The starting design is a 115-residue nanobody that sits with CDR2 and CDR3 against the helices and adjoining loop of a tautomerase-like protein from Actinomycetes.

Target sequence: MPTITIDTPAPRPARRRAIAVRLTRWFADRGVDPAHVVIRFVDTGADTVFTGAVPVDALVRDADALPFASVTCCVGPDRDEWFRADLADEIAAALRVTEQTPFVHLEFRPTAPSLVYFARRGRLVRADQPGSPQKQGNQNR

Starting nanobody: QVQLQESGGGLVQAGGSLRLSCAVSGIIFSLAAMYWYRQAPGKQRELVAIIYVSGSTRYADSAKGRFTISRDNTKNTVYLQMDNLKPEDTAVYYCNAAYNDDGYWGQGTQVTVSS

Predicted starting complex, target first:
Amino acid sequence: MPTITIDTPAPRPARRRAIAVRLTRWFADRGVDPAHVVIRFVDTGADTVFTGAVPVDALVRDADALPFASVTCCVGPDRDEWFRADLADEIAAALRVTEQTPFVHLEFRPTAPSLVYFARRGRLVRADQPGSPQKQGNQNR
Amino acid sequence: QVQLQESGGGLVQAGGSLRLSCAVSGIIFSLAAMYWYRQAPGKQRELVAIIYVSGSTRYADSAKGRFTISRDNTKNTVYLQMDNLKPEDTAVYYCNAAYNDDGYWGQGTQVTVSS
Repeated sequence: MPTITIDTPAPRPARRRAIAVRLTRWFADRGVDPAHVVIRFVDTGADTVFTGAVPVDALVRDADALPFASVTCCVGPDRDEWFRADLADEIAAALRVTEQTPFVHLEFRPTAPSLVYFARRGRLVRADQPGSPQKQGNQNR
Repeated sequence: QVQLQESGGGLVQAGGSLRLSCAVSGIIFSLAAMYWYRQAPGKQRELVAIIYVSGSTRYADSAKGRFTISRDNTKNTVYLQMDNLKPEDTAVYYCNAAYNDDGYWGQGTQVTVSS
């Protein structure tokens, strides 16, 4: 169950929706149930993210470009290096990272499905139970 | 039950060709991303080729220009066409399906390339 958290100055709602749809489709293309993809934006302003003891917002030079982003990707531990590199490229494209973007940081956190819980019928259940993808008749979950 | 059944392996001379097949049942095949892996004796299993749900493909450097992955969603089957085979391609080849957050493996088919 992938979770992508994007710390950046909040894009307009339509832009956030477009990024979420694009990334969800990217995962669906790789056999992930879209309902299990979580894209979270965290509106991140001045004096919140620092590198080299300098706030990253002070490095911004182009008001029309992505000012900065700090991204955390929780993905399964079975994902290999080329999967991670490919996802990083897709996130950079989705966020419109350019040579004018002074700071982008992305971290992968391997997260087993047994460590992820979500709500079903008012209870939190593990992502690898119940409703396993292998069960007959569960095609529309 | 999800089943993946590889076929098409065998013994072939260097420079020859083989076509591997993997028939899949128990899932909605058109929603699966399909992978070929291989494992030579004493080595770790390595990715060979991918065909995504969209039909786009990716290849390991060792396979580029020689191997072609394809799929037929009407037959629930993925293929690996292997051309210009070399002795270093000798391995057990595994089909893998990524579907609904899970991965499913076939039993493997042996490919042996003699010099």

Numbering runs sequentially along each chain. In CDR2, Y52, V53 and S54 gather around the target's helical D29 and R30, while R58 reaches target D86. The nanobody's A33 rests on target R30 and its L47 on target W82. In CDR3, N100 and D101 hold the backbone of target G31. All structures and changes in binding here come from prediction, not measurement.

Round 1 tries R58L, removing the salt bridge to target D86. The replacement is predicted to be severely damaging. No reliable pose emerges, which suggests that this version of the interface leans on the charge pair and leucine cannot compensate.

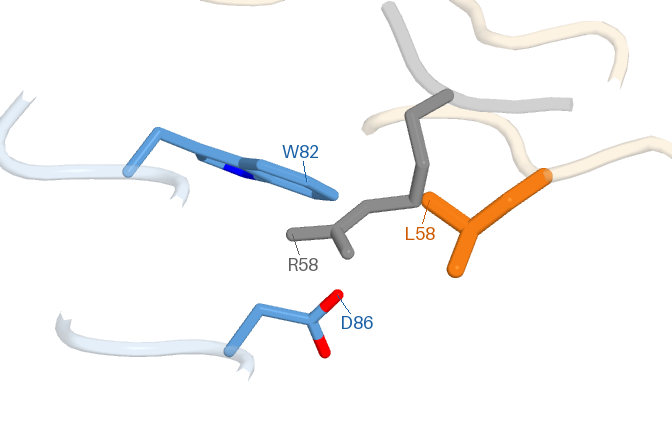
R58L near target W82 and D86, with the old side chain gray, the new one orange and target residues blue. The close-ups each come from a single predicted structure, whose polar contacts are dashed; the text goes by what most predictions agree on, which may be fewer bonds.

Round 2 makes A98E in CDR3, where alanine only grazes target R30 and G31. The modelled interface improves. The pose shifts, and glutamate forms a salt bridge with target R79, probably putting an underused position to work. The A98E variant becomes the parent sequence, the best so far and the base for further replacements.

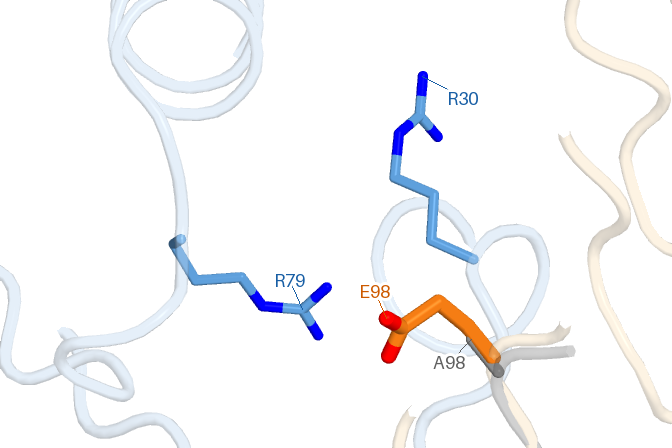
A98E beside target R30 and R79.

Round 3 combines Y52K and G103R. The tyrosine lies against target D29 and R30, and the glycine has no lasting contact. This variant ranks far worse and has no dependable pose. Lost aromatic packing or added positive charge near the target's arginines could be responsible, but the two replacements cannot be separated here.

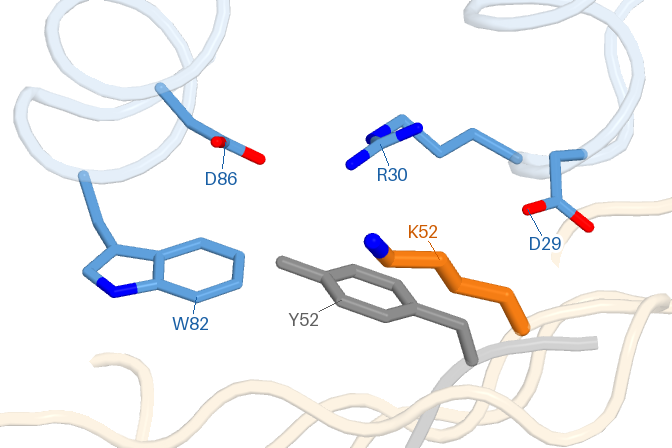
Y52K with target D29, R30, W82 and D86.

Round 4 pairs V53I with R58K. V53 packs against target D29 and makes backbone hydrogen bonds with it, while R58 now touches target W82 as well as bridging to D86. The pair is predicted to be tolerated, with no real gain, so the parent sequence stays. Both conservative replacements preserve those contacts, although the lysine also sits near the like-charged target R30.

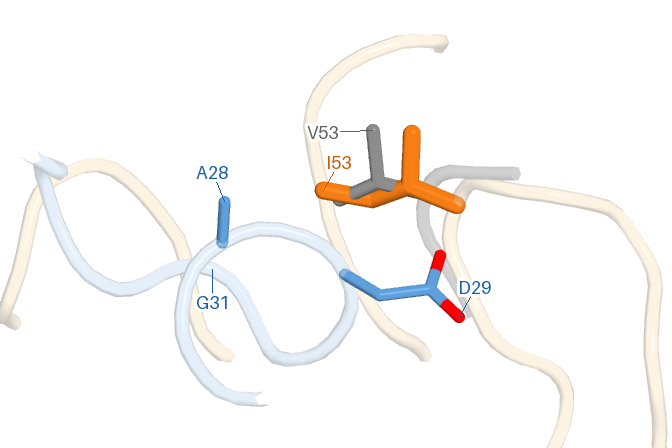
V53I alongside target A28, D29 and G31.

Round 5 takes V53I alone, at the same contact with target D29. It ranks about level with the parent sequence and is not kept. Isoleucine repeats valine's interactions, plausibly because backbone hydrogen bonds gain nothing from an extra methyl group.

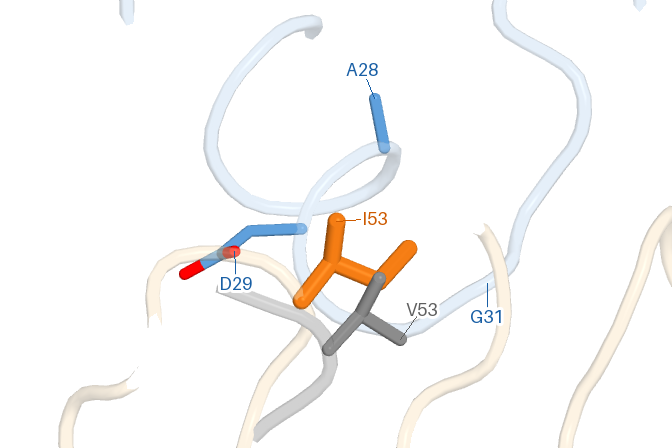
V53I with target A28, D29 and G31 around it.

Round 6 isolates R58K, changing the arginine that meets target W82 and D86. Predicted binding is essentially unchanged, and arginine stays. Lysine keeps both the packing and the salt bridge, so either long, positive side chain seems to serve.

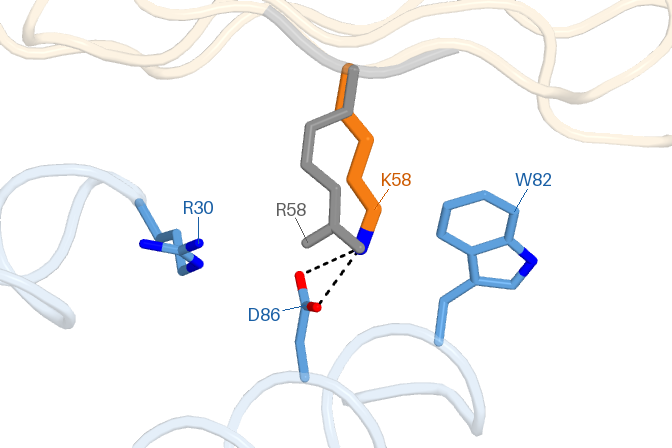
R58K among target R30, W82 and D86.

Round 7 introduces V53R and N100Y, whose original residues make backbone hydrogen bonds to target D29 and G31, respectively. The combination is computed to be highly unfavorable. The model cannot place the nanobody with confidence. Bulkier side chains may disturb the close backbone approach, though either replacement could be the cause.

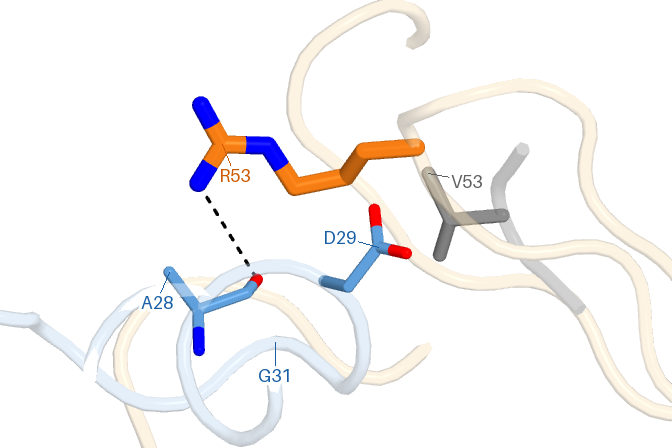
V53R near target A28, D29 and G31.

Round 8 combines I50V with V53I. I50 has no consistent target contact, and V53 sits on target D29. The variant ranks better, and both replacements enter the parent sequence. In a shifted pose, V50 packs against target W82 and I53 retains the D29 contacts. R58 adds packing on target D86, while D101 comes close to the like-charged target D33. Since V53I alone was neutral, the smaller residue at 50 probably helps the surfaces settle together, perhaps in concert with I53.

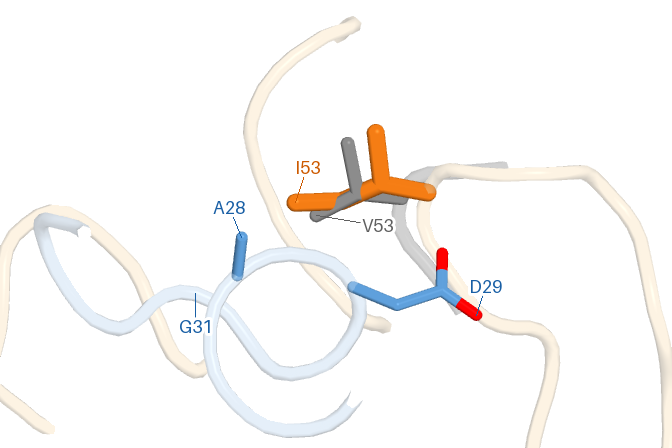
V53I shown with target A28, D29 and G31.

Round 9 tests Y52K by itself. By now the tyrosine hydrogen-bonds to target R30 and D86, besides packing on D29 and R30. The modelled interface deteriorates sharply, leaving no credible pose. In this setting, lysine apparently cannot stand in for the ring and its hydroxyl.

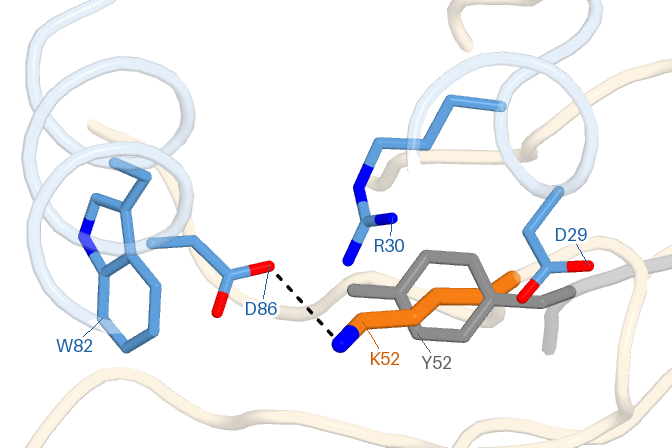
Y52K beside target D29, R30, W82 and D86.

Round 10 makes R58D, at the residue that packs on target W82 and D86 and pairs with the latter's charge. It ranks far worse, with no trustworthy pose. A short, acidic side chain would be expected to repel D86 and offer little surface to the tryptophan.

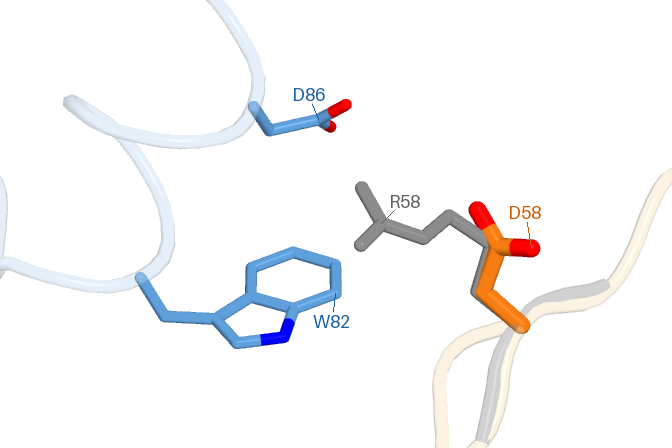
R58D laid onto the parent sequence's pose, with target W82 and D86.

Round 11 brings together Y52K, S56G, D101S and G103R. Y52 has the contacts just described, S56 brushes target D29, and G103 skims target G137 and N138. D101 hydrogen-bonds to target G31, D33 and H36 and packs on V32 and H36, with its charge close to D33. The set is predicted to be advantageous, and all four replacements join the parent sequence.

The pose shifts again. S101 keeps the hydrogen bonds without the charge conflict, and R103 forms a salt bridge with target D78, despite lying near R79. K52 packs on target D29 and R30, close to the latter's positive charge, while G56 makes no steady contact. Elsewhere, Y35 gains a hydrogen bond to the backbone of target R30, and E98 packs on G31. No single replacement can take the credit, but the earlier losses with Y52K suggest that it depends on its company.

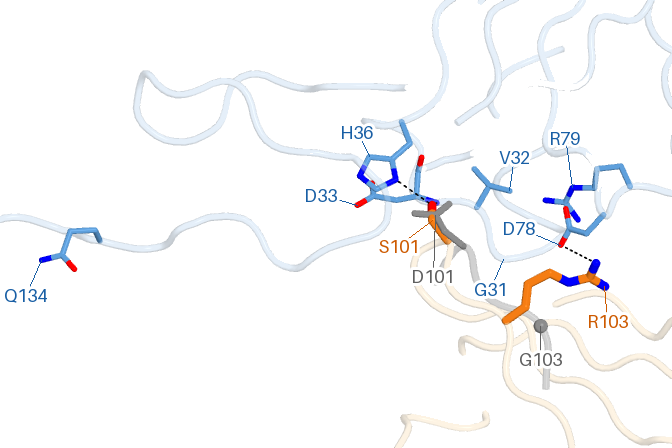
D101S and G103R with target G31, V32, D33, H36, D78, R79 and Q134.

Round 12 tries R58I. The arginine still meets target W82 and D86, but now also lies near target R30. The replacement is computed to be favorable and is carried forward. Isoleucine keeps the W82 packing and sheds both the salt bridge and the likely repulsion from R30. The contrast with leucine in round 1 may reflect side-chain shape, or an interface that now has enough other anchors to spare the bridge.

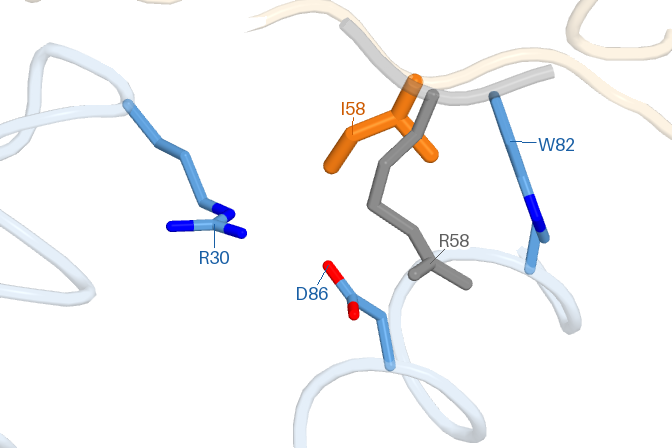
R58I next to target R30, W82 and D86.

Round 13 reverses an earlier replacement with V50I, where valine touches target W82. This is predicted to be tolerated but brings no advantage, so valine remains. Isoleucine now reaches W82 too, suggesting that the preference for valine belonged to the earlier pose.

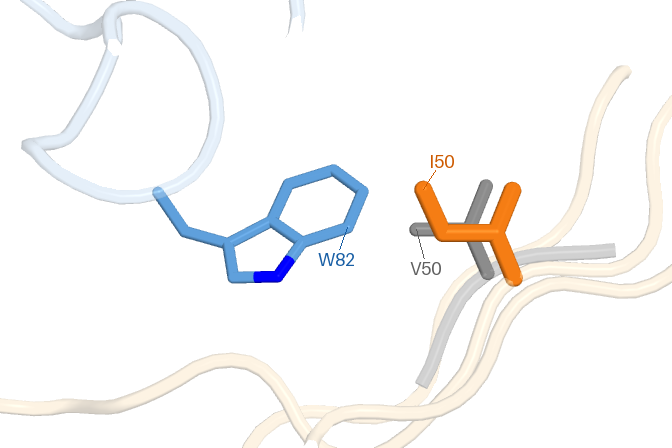
V50I against target W82.

Round 14 makes Y35D and E98D. Y35 hydrogen-bonds to the backbone of target R30, and E98 packs on R30 and G31 while bridging to R79. Together they are predicted to be very damaging, and no convincing pose is found. Both shorten a side chain, so lost reach is a plausible cause, though their shares are unknown.

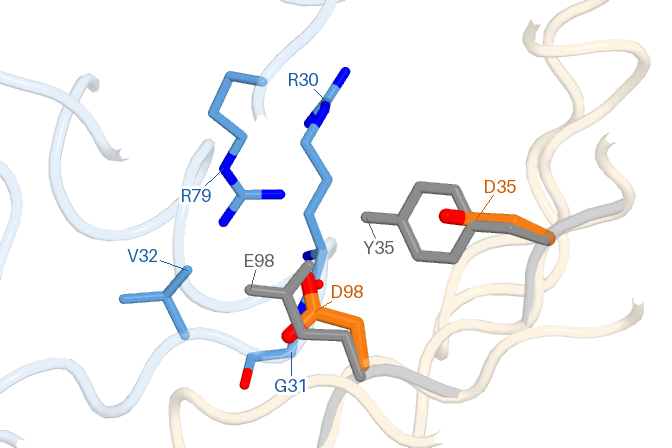
E98D and Y35D laid onto the parent sequence's pose, with target R30, G31, V32 and R79.

Round 15 tests K52Q, removing the lysine that packs on target D29 and R30 and sits near the arginine's charge. The variant ranks far worse and lacks a reliable pose. The contacts do not readily explain this, since glutamine should ease the repulsion. Lysine's length or its attraction to D29 may matter in this arrangement.

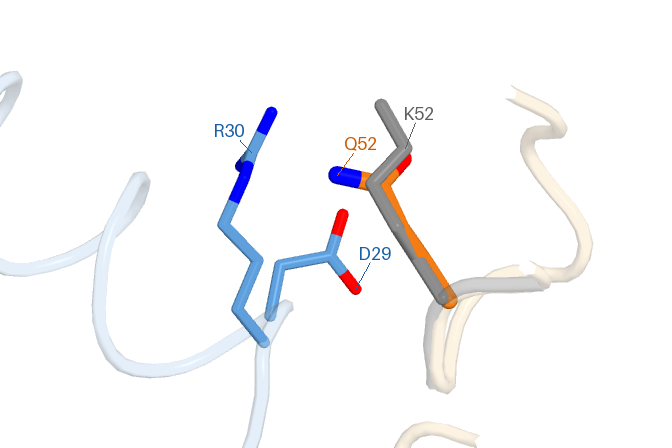
K52Q laid onto the parent sequence's pose, with target D29 and R30.

Round 16 makes S101D, at the serine that hydrogen-bonds to target G31, D33 and H36. The modelled interface deteriorates, so serine stays. Aspartate keeps those bonds but puts negative charge back beside target D33. Y35 trades its bond to target R30 for packing on W82, Y37 gains a hydrogen bond to W82, and I58 loses contact with it. This supports the idea that D101S helped in round 11 by relieving repulsion.

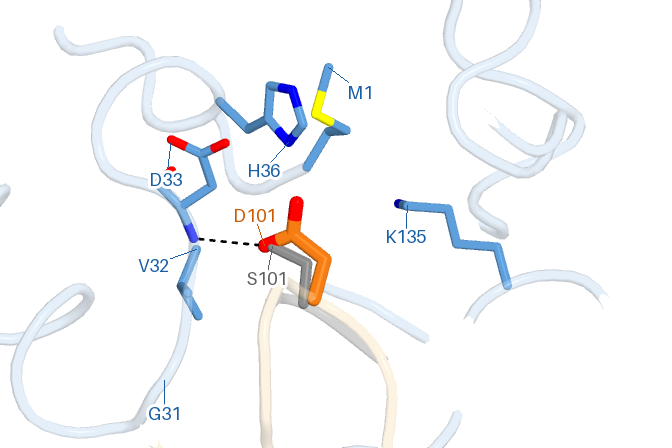
S101D with target M1, G31, V32, D33, H36 and K135.

The best design overall is the one from round 12, carrying I50V, Y52K, V53I, S56G, R58I, A98E, D101S and G103R. It ranks far better than the start, and its interface is predicted with confidence.

Final nanobody: QVQLQESGGGLVQAGGSLRLSCAVSGIIFSLAAMYWYRQAPGKQRELVAVIKISGGTIYADSAKGRFTISRDNTKNTVYLQMDNLKPEDTAVYYCNAEYNSDRYWGQGTQVTVSS

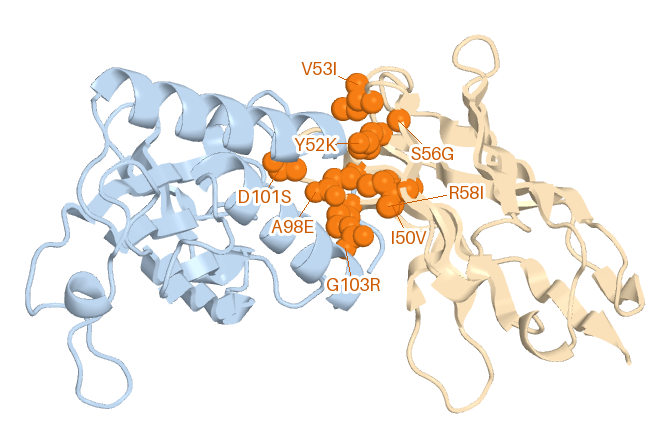
The whole final complex, with the target pale blue, the nanobody pale orange and side chains that differ from the start as orange spheres.

Against this target, the predictions favor a close hold on the stretch from D29 to H36, through hydrogen bonds from nanobody positions 35, 53, 54, 100 and 101. Valine or isoleucine suits 53, and a small, neutral residue suits 101. Target W82 takes hydrophobic packing from L47, valine or isoleucine at 50, and isoleucine at 58, although earlier poses prefer a positive residue at 58 for target D86. Glutamate at 98 pairs with target R79, and arginine at 103 with D78. The nanobody's N100, D102, Y104 and W105 also meet the target's C-terminal tail, but those contacts are not tested individually.

The predictions argue against acidic residues facing target D33 or D86, against enlarging 53 and 100 together, and against shortening 35 and 98 together. Position 52 depends most on context: tyrosine suits the earlier designs, lysine fits only alongside the other round 11 replacements, and glutamine is no substitute for it.